Review of a nanobody against a helix-turn-helix domain

The starting design is a 118-residue nanobody that sits against the N-terminal helix of its target, a helix-turn-helix type 11 domain-containing protein from Bacillota. Every structure and binding outcome here is computed rather than measured.

Target sequence: MQKELLAKHLRRYHHGAENAVISRELEHTFRVSGKELRDQVNALRRAGVPIASDQNGYFYAKTEAEVRLTIQHMRNRISGISAAITGLRHSLAAFDNTQIRLPLEGGDDS

Starting design: QVQLVESGGGLVQAGGSLRLSCVVSGSDLNAFFYGWYRQAPGKQRELVAAIIGVDSIDYVDSVKGRFTISKDNAKKTVYLQMNSLKPEDTADYFCNLEFATPEPEEVWGQGTQVTVSS

Structure prediction before any mutation:
Amino acid sequence: MQKELLAKHLRRYHHGAENAVISRELEHTFRVSGKELRDQVNALRRAGVPIASDQNGYFYAKTEAEVRLTIQHMRNRISGISAAITGLRHSLAAFDNTQIRLPLEGGDDS
Amino acid sequence: QVQLVESGGGLVQAGGSLRLSCVVSGSDLNAFFYGWYRQAPGKQRELVAAIIGVDSIDYVDSVKGRFTISKDNAKKTVYLQMNSLKPEDTADYFCNLEFATPEPEEVWGQGTQVTVSS
Repeated sequence: MQKELLAKHLRRYHHGAENAVISRELEHTFRVSGKELRDQVNALRRAGVPIASDQNGYFYAKTEAEVRLTIQHMRNRISGISAAITGLRHSLAAFDNTQIRLPLEGGDDS
Repeated sequence: QVQLVESGGGLVQAGGSLRLSCVVSGSDLNAFFYGWYRQAPGKQRELVAAIIGVDSIDYVDSVKGRFTISKDNAKKTVYLQMNSLKPEDTADYFCNLEFATPEPEEVWGQGTQVTVSS
């Protein structure tokens, strides 16, 4: 039931981007860790509750635009993670330099 | 004007069942939150069951497996099926809806009393 109370709190006291609240204040109010708070926000978003966020913290969205901006920020984070994964895949080449070569196979052509 | 009317409370023996109804007038069932709260004498009002967002359902641990929240959009009614009732379930039960639009405040009913005797 805690995530439902979080949603009602955000709608009542933190409605719209101008009323965003930082994570630490919510952690204190609800006596939860930052991880627990993020898990509850994720669960609310998966349920279709319009919990938005920006650099000023969390809020209950007033407008479609606020939701779309939150979606875009989340997509940008996904793109950043994807780029990092691609970079890590390229780094695997550094571990292939130990390939075994068969001795004397074609070695007199050089 | 949106109004909520709870019914279905009463006196029941431990182990029994009751079905609470919350009839909504003045609006369709298009809220983002549908909840059942209870308040025992001298206690704070406690959220016991909720439908939130797109059909996400949750219960307080003390009623999991015994209570079932549901809604019927055609009848504009929110239900709480209460099975295996215990004396500690004795309380006034209230339904509560919050609509997606920012203008309406939280809407509450008058409540229905449930008394579970041992």

Residues are numbered sequentially along each chain, with no antibody numbering scheme. The binder's CDR3 faces a basic stretch of the target helix: E98 and E106 form salt bridges with the target's K8 and R12, and the backbone at F99 and T101 hydrogen-bonds to its R11. The binder's N96 and framework Y37 also hydrogen-bond to that K8. In CDR1, F32 rests against the target's R11 and Y60, and F33 against its E4 and K8.

CDR2 covers the start of the target chain and the region around target A47 and V49, while framework L47 meets target M1. Each trial edits the parent sequence, meaning the best design so far, and is compared with it.

Trial 1 tests F33→P in CDR1 with D58→H in CDR2, which together are predicted to hurt binding badly. In the parent, F33 lies against the target's E4 and K8, and D58 forms a salt bridge with target K3 and a hydrogen bond to the backbone of M1. The variant cannot be placed reliably on the target. Proline removes an aromatic surface and constrains the backbone, and histidine gives up the negative charge, so either edit could be responsible.

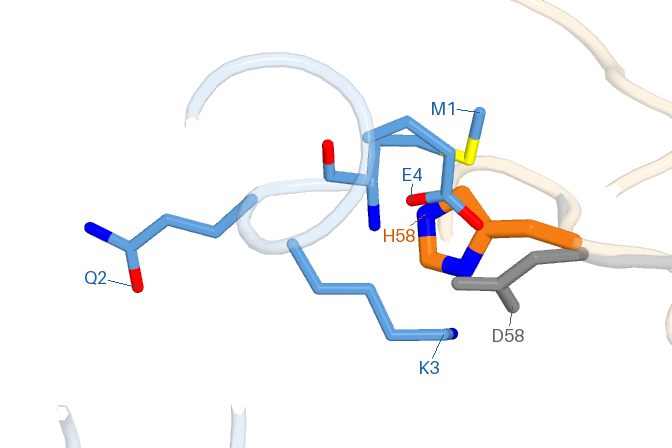
D58→H near target M1, K3 and E4, with the variant laid onto the parent's pose; in the close-ups, old side chains are gray, new ones orange and target residues blue. In every panel, a dashed line is a polar contact in that particular model; some don't hold up in repeat predictions, and the text doesn't count them.

Trial 2 makes P102→L in CDR3, and predicted binding deteriorates sharply. P102 only grazes the target's R11 and H15, yet the leucine variant has no dependable binding pose. So slight a contact does not explain the loss. Proline restricts backbone shape, and this particular version of the loop may rely on that.

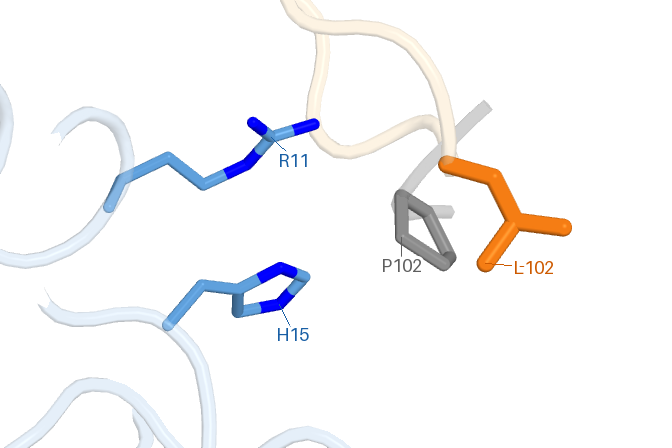
P102→L beside target R11 and H15.

In trial 3, the CDR2 pair I52→G and S56→F should lower affinity greatly, according to the modelling. I52 normally fits against the target's E4 and V49, and S56 against its A47, but the variant finds no convincing position. Glycine may leave a gap where a branched side chain was, and phenylalanine may crowd a spot suited to serine. The trial does not separate these possibilities.

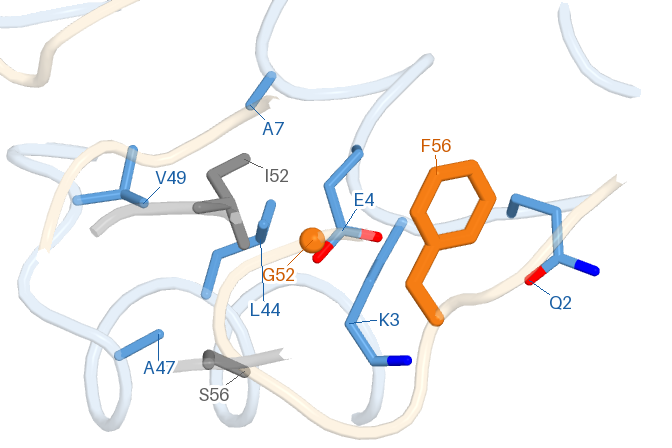
I52→G and S56→F near target E4, L44, A47 and V49.

After I52→V and D58→S in trial 4, the predicted affinity is much lower. Valine is one carbon smaller than the isoleucine that reaches target E4 and V49, and serine cannot replace the salt bridge to target K3. The variant's placement is too uncertain to read new contacts from. Serine also removes the like-charge proximity of D58 to target E4, but any such relief is not enough to rescue the pair.

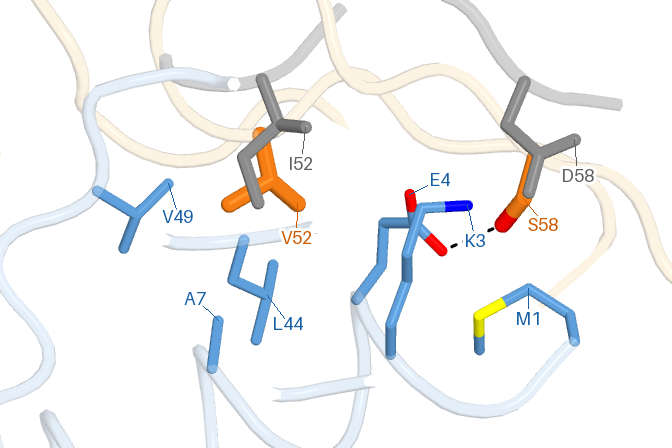
D58→S and I52→V near target M1, K3, E4 and V49.

Carrying G53→R in CDR2, the trial 5 design is predicted to be a far weaker binder than the parent. G53 skims the target's A47, G48 and V49, right beside the backbone hydrogen bond between binder V54 and target A47. With arginine, no reliable complex emerges. A plausible reading is that this close approach needs glycine's small size or its backbone freedom.

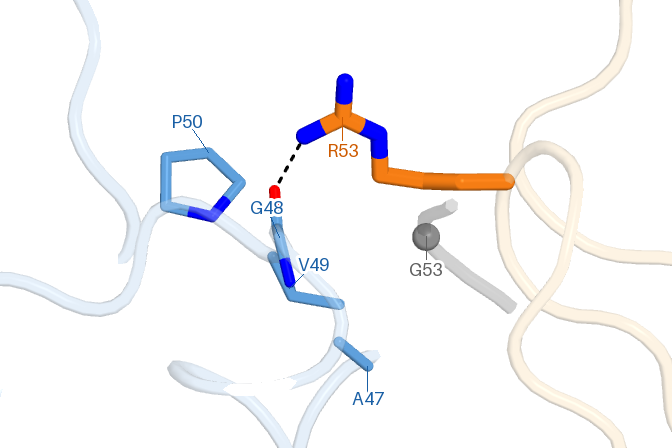
G53→R beside target A47, G48, V49 and P50.

For E105→A in CDR3, trial 6 suggests better binding in the model. Neither the glutamate nor the alanine keeps a steady contact with the target, so contacts do not explain the gain. Removing one charge from an acidic loop might ease repulsion within the binder. A105 is carried forward in the parent sequence.

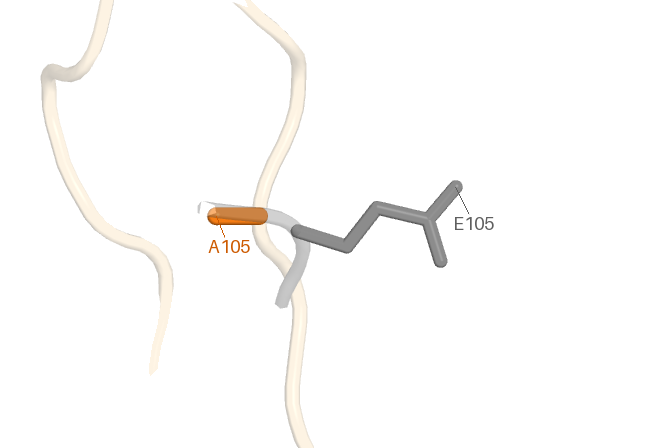
E105→A, with no target residue close enough to be drawn.

Trial 7 tests T101→G in CDR3, which is predicted to hurt binding severely. T101 hydrogen-bonds to target R11 through its backbone, and the glycine variant does not settle into a credible pose. Glycine has the same backbone groups available, so the likelier problem is added flexibility, which could keep the loop from presenting them properly.

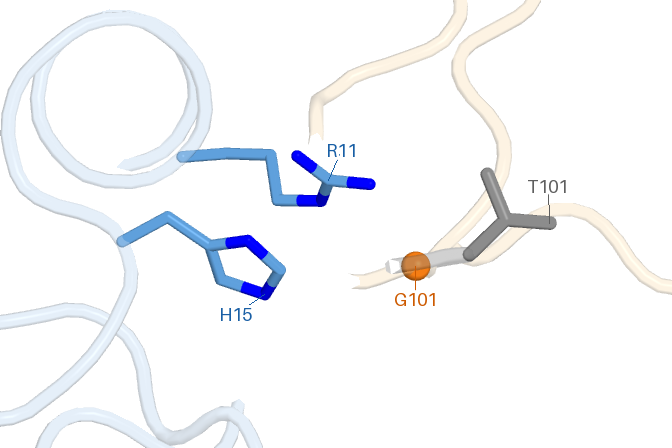
T101→G near target R11 and H15, with the variant laid onto the parent's pose.

With A50→R and D58→Y, both in CDR2, computed binding deteriorates steeply in trial 8. A50 lies at the edge of contact with target M1 and E4, while D58 rests against both and pairs with target K3. Arginine might in principle pair with E4, but the model offers no trustworthy arrangement. Both edits add bulk near the target's N-terminus, and tyrosine also forfeits the salt bridge, so the cause remains open.

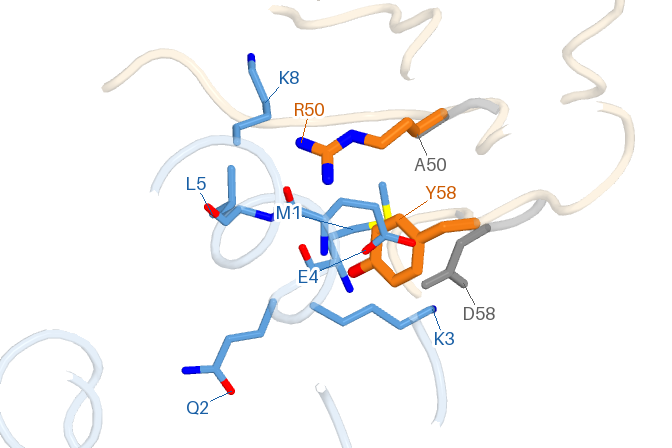
D58→Y and A50→R near target M1, K3, E4 and K8, with the variant laid onto the parent's pose.

In trial 9, F32→D in CDR1 with E98→D in CDR3 is expected to lower affinity substantially. In this parent, F32 lies against the target's K8, R11 and Y60, and E98 against its K8 and R11. The variant's docking is unresolved. An acid may look suitable beside basic residues, but aspartate at 32 cannot supply the broad nonpolar face of phenylalanine. That is a possible cause, though the shortened side chain at 98 is not tested separately.

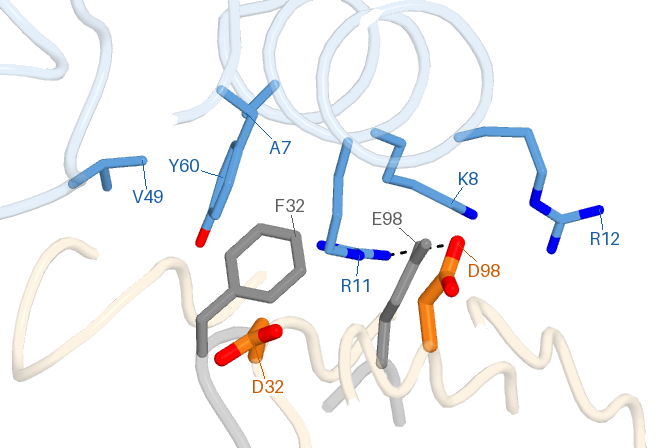
F32→D and E98→D near target K8, R11, R12 and Y60.

After I52→L in CDR2 and T101→S in CDR3, the modelled affinity in trial 10 is far lower. The parent's I52 meets target E4 and V49 and its T101 backbone bonds to target R11, whereas the variant has no well-defined pose. Both edits are chemically mild, but each removes branching next to the backbone. Shape may therefore matter at one or both positions.

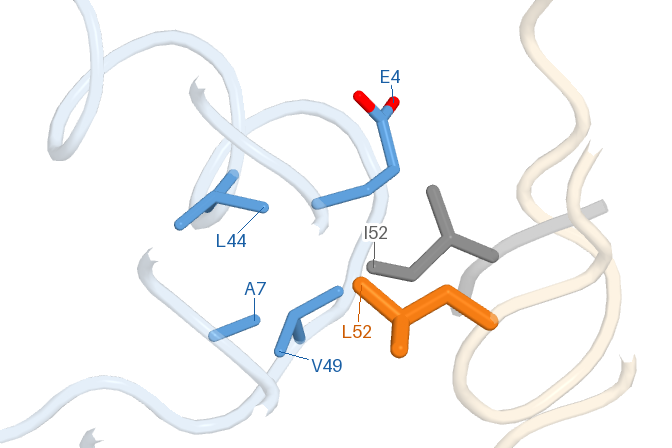
I52→L near target E4, A7, L44 and V49.

Carrying I52→K alone, the trial 11 design is expected to bind much more weakly than the parent. Lysine could in principle pair with target E4, but no reliable pose supports that. The isoleucine also lies against nonpolar target V49, and putting a flexible, charged side chain there probably costs more than it returns.

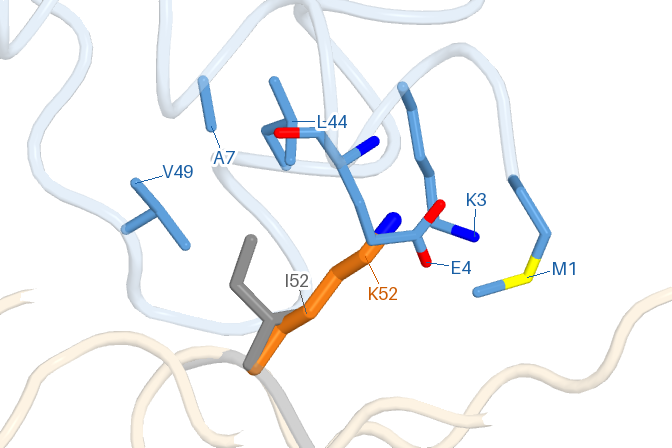
I52→K near target K3, E4, L44 and V49, with the variant laid onto the parent's pose.

For I52→T in trial 12, the model suggests far poorer binding. Threonine keeps isoleucine's branching but is smaller and polar, and the variant cannot be positioned with any certainty against target E4 and V49. Branching alone appears insufficient. The site seems to need nonpolar bulk as well.

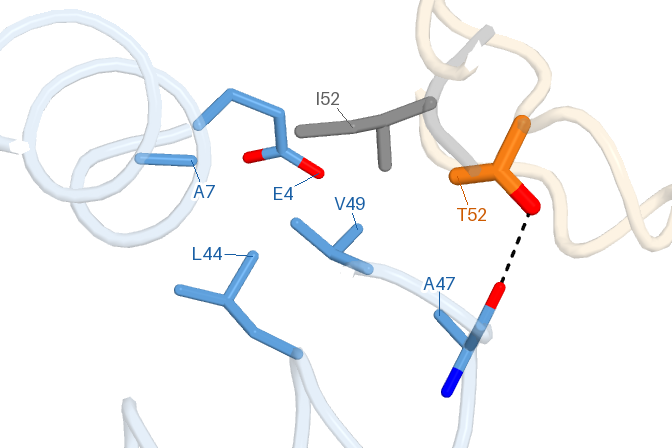
I52→T near target E4, L44, A47 and V49.

Trial 13 tests A100→D in CDR3, which is predicted to help binding. The alanine simply rests against target Y60. Aspartate keeps that contact and adds a hydrogen bond to the tyrosine, whose hydroxyl is a natural partner for a carboxylate. The new bond is the likely source of the gain. D100 joins A105 in the parent sequence.

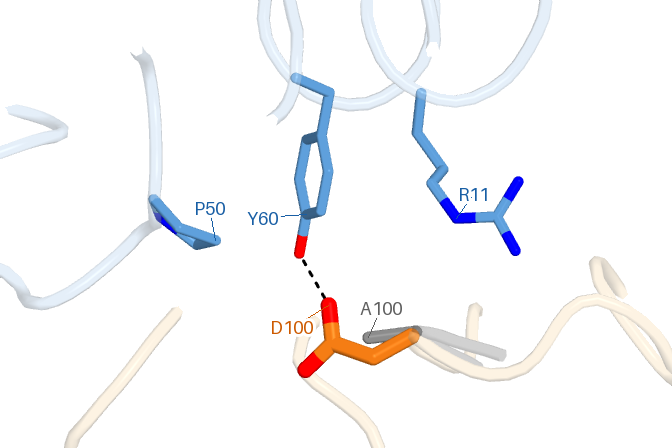
A100→D near target R11, P50 and Y60.

With D58→Q in trial 14, predicted binding falls off heavily. D58 hydrogen-bonds to the backbone of target M1 and pairs with target K3, and the glutamine variant yields no dependable complex. Glutamine can still form hydrogen bonds but is longer and neutral. This isolated edit suggests that the charge or short reach of aspartate matters, despite the nearby target E4, which agrees with the earlier paired edits at 58.

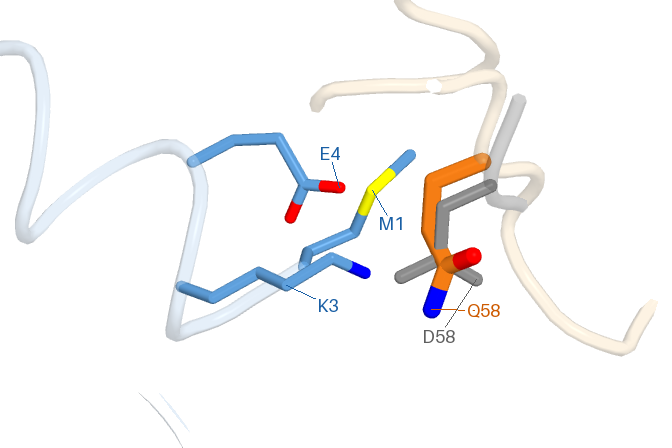
D58→Q beside target M1, K3 and E4.

In trial 15, Y59→N in CDR2 should lower affinity markedly, by the calculation. Y59 makes only glancing contact with target M1, yet the asparagine variant lacks a convincing pose. The contacts do not account for this. The tyrosine may support the binder's own structure next to D58.

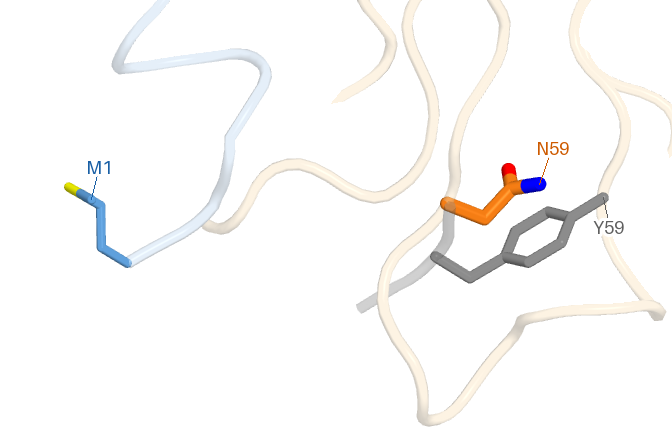
Y59→N near target M1.

After I52→V and D100→E in trial 16, the computed affinity is much lower. Valine still touches target E4 but no longer reaches V49. Nearby, binder A50 gains contact with target E4 and D58 loses it. E100 keeps its contact and hydrogen bond with target Y60 and adds a backbone hydrogen bond to target R11. The lost V49 contact is the more obvious suspect, given the other results at 52, but a cost from the longer acid cannot be excluded.

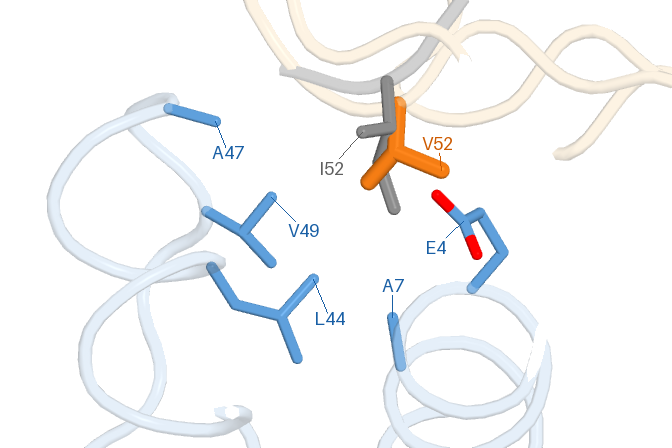
I52→V near target E4, L44, A47 and V49.

Carrying E98→D and P102→L in CDR3, the trial 17 design is predicted to be a far stronger binder than the parent. E98 lies against target K8 and forms salt bridges with K8 and R12, while D98 keeps only the bridge to K8. P102 just brushes target R11, while L102 hydrogen-bonds to it through the backbone. The binder's E103 gains a salt bridge with that arginine, A105 comes to rest against it, and I52 now reaches target L44. The hydrogen bonds from binder Y37 to target K8 and from the T101 backbone to target R11 are lost.

The pattern suggests that CDR3 rearranges around target R11. Neither edit can take the credit alone. P102→L was strongly unfavorable by itself in the starting design, as was E98→D alongside F32→D, so the gain may depend on their pairing, on the presence of D100 and A105, or on both. Both edits are kept.

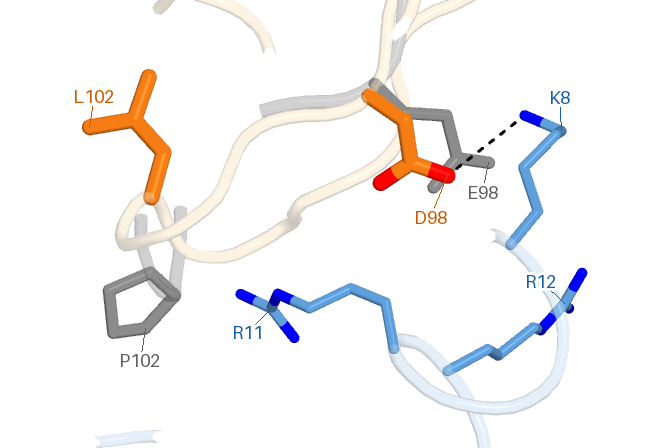
E98→D and P102→L near target K8, R11 and R12.

The trial 17 design is the best overall. It carries E98→D, A100→D, P102→L and E105→A, has a confidently modelled interface, and is predicted to bind far better than the starting design.

Final design: QVQLVESGGGLVQAGGSLRLSCVVSGSDLNAFFYGWYRQAPGKQRELVAAIIGVDSIDYVDSVKGRFTISKDNAKKTVYLQMNSLKPEDTADYFCNLDFDTLEPAEVWGQGTQVTVSS

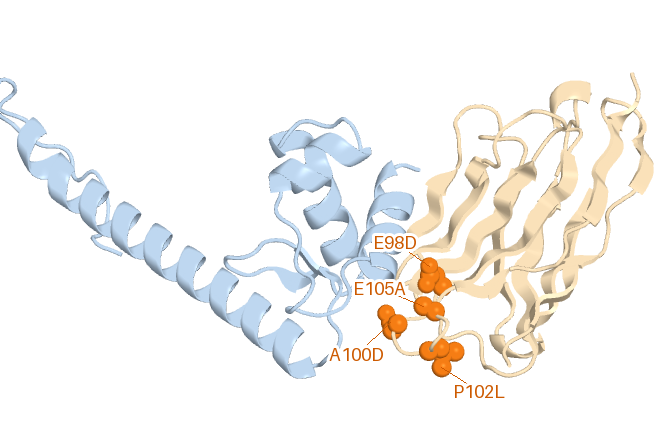
The whole final complex, with the target pale blue, the binder pale orange and the side chains that differ from the start as orange spheres.

Against this target, the predictions favor a CDR3 that offers short or well-placed acids and backbone hydrogen bonds to the basic helix. The binder's D98 and N96 engage target K8, and E106 pairs with K8 and R12. Target R11 takes backbone bonds from F99, D100 and L102 and a salt bridge from E103. Position 100 benefits from an aspartate that can hydrogen-bond to target Y60, and alanine is preferred to glutamate at 105. D98 and L102 are supported only together and in this background.

Elsewhere, the predictions favor keeping isoleucine at 52 against target E4, L44 and V49, aspartate at 58 for target K3, and the V54 backbone bond to target A47. The aromatic F32 and F33 are worth retaining over the helix and target Y60, although each was changed only in a paired edit. The modelled results argue against lysine or threonine at 52, loss of the acid at 58, a large residue at 53, glycine at 101 and asparagine at 59. Even valine and leucine at 52 appear only in designs predicted to bind far worse.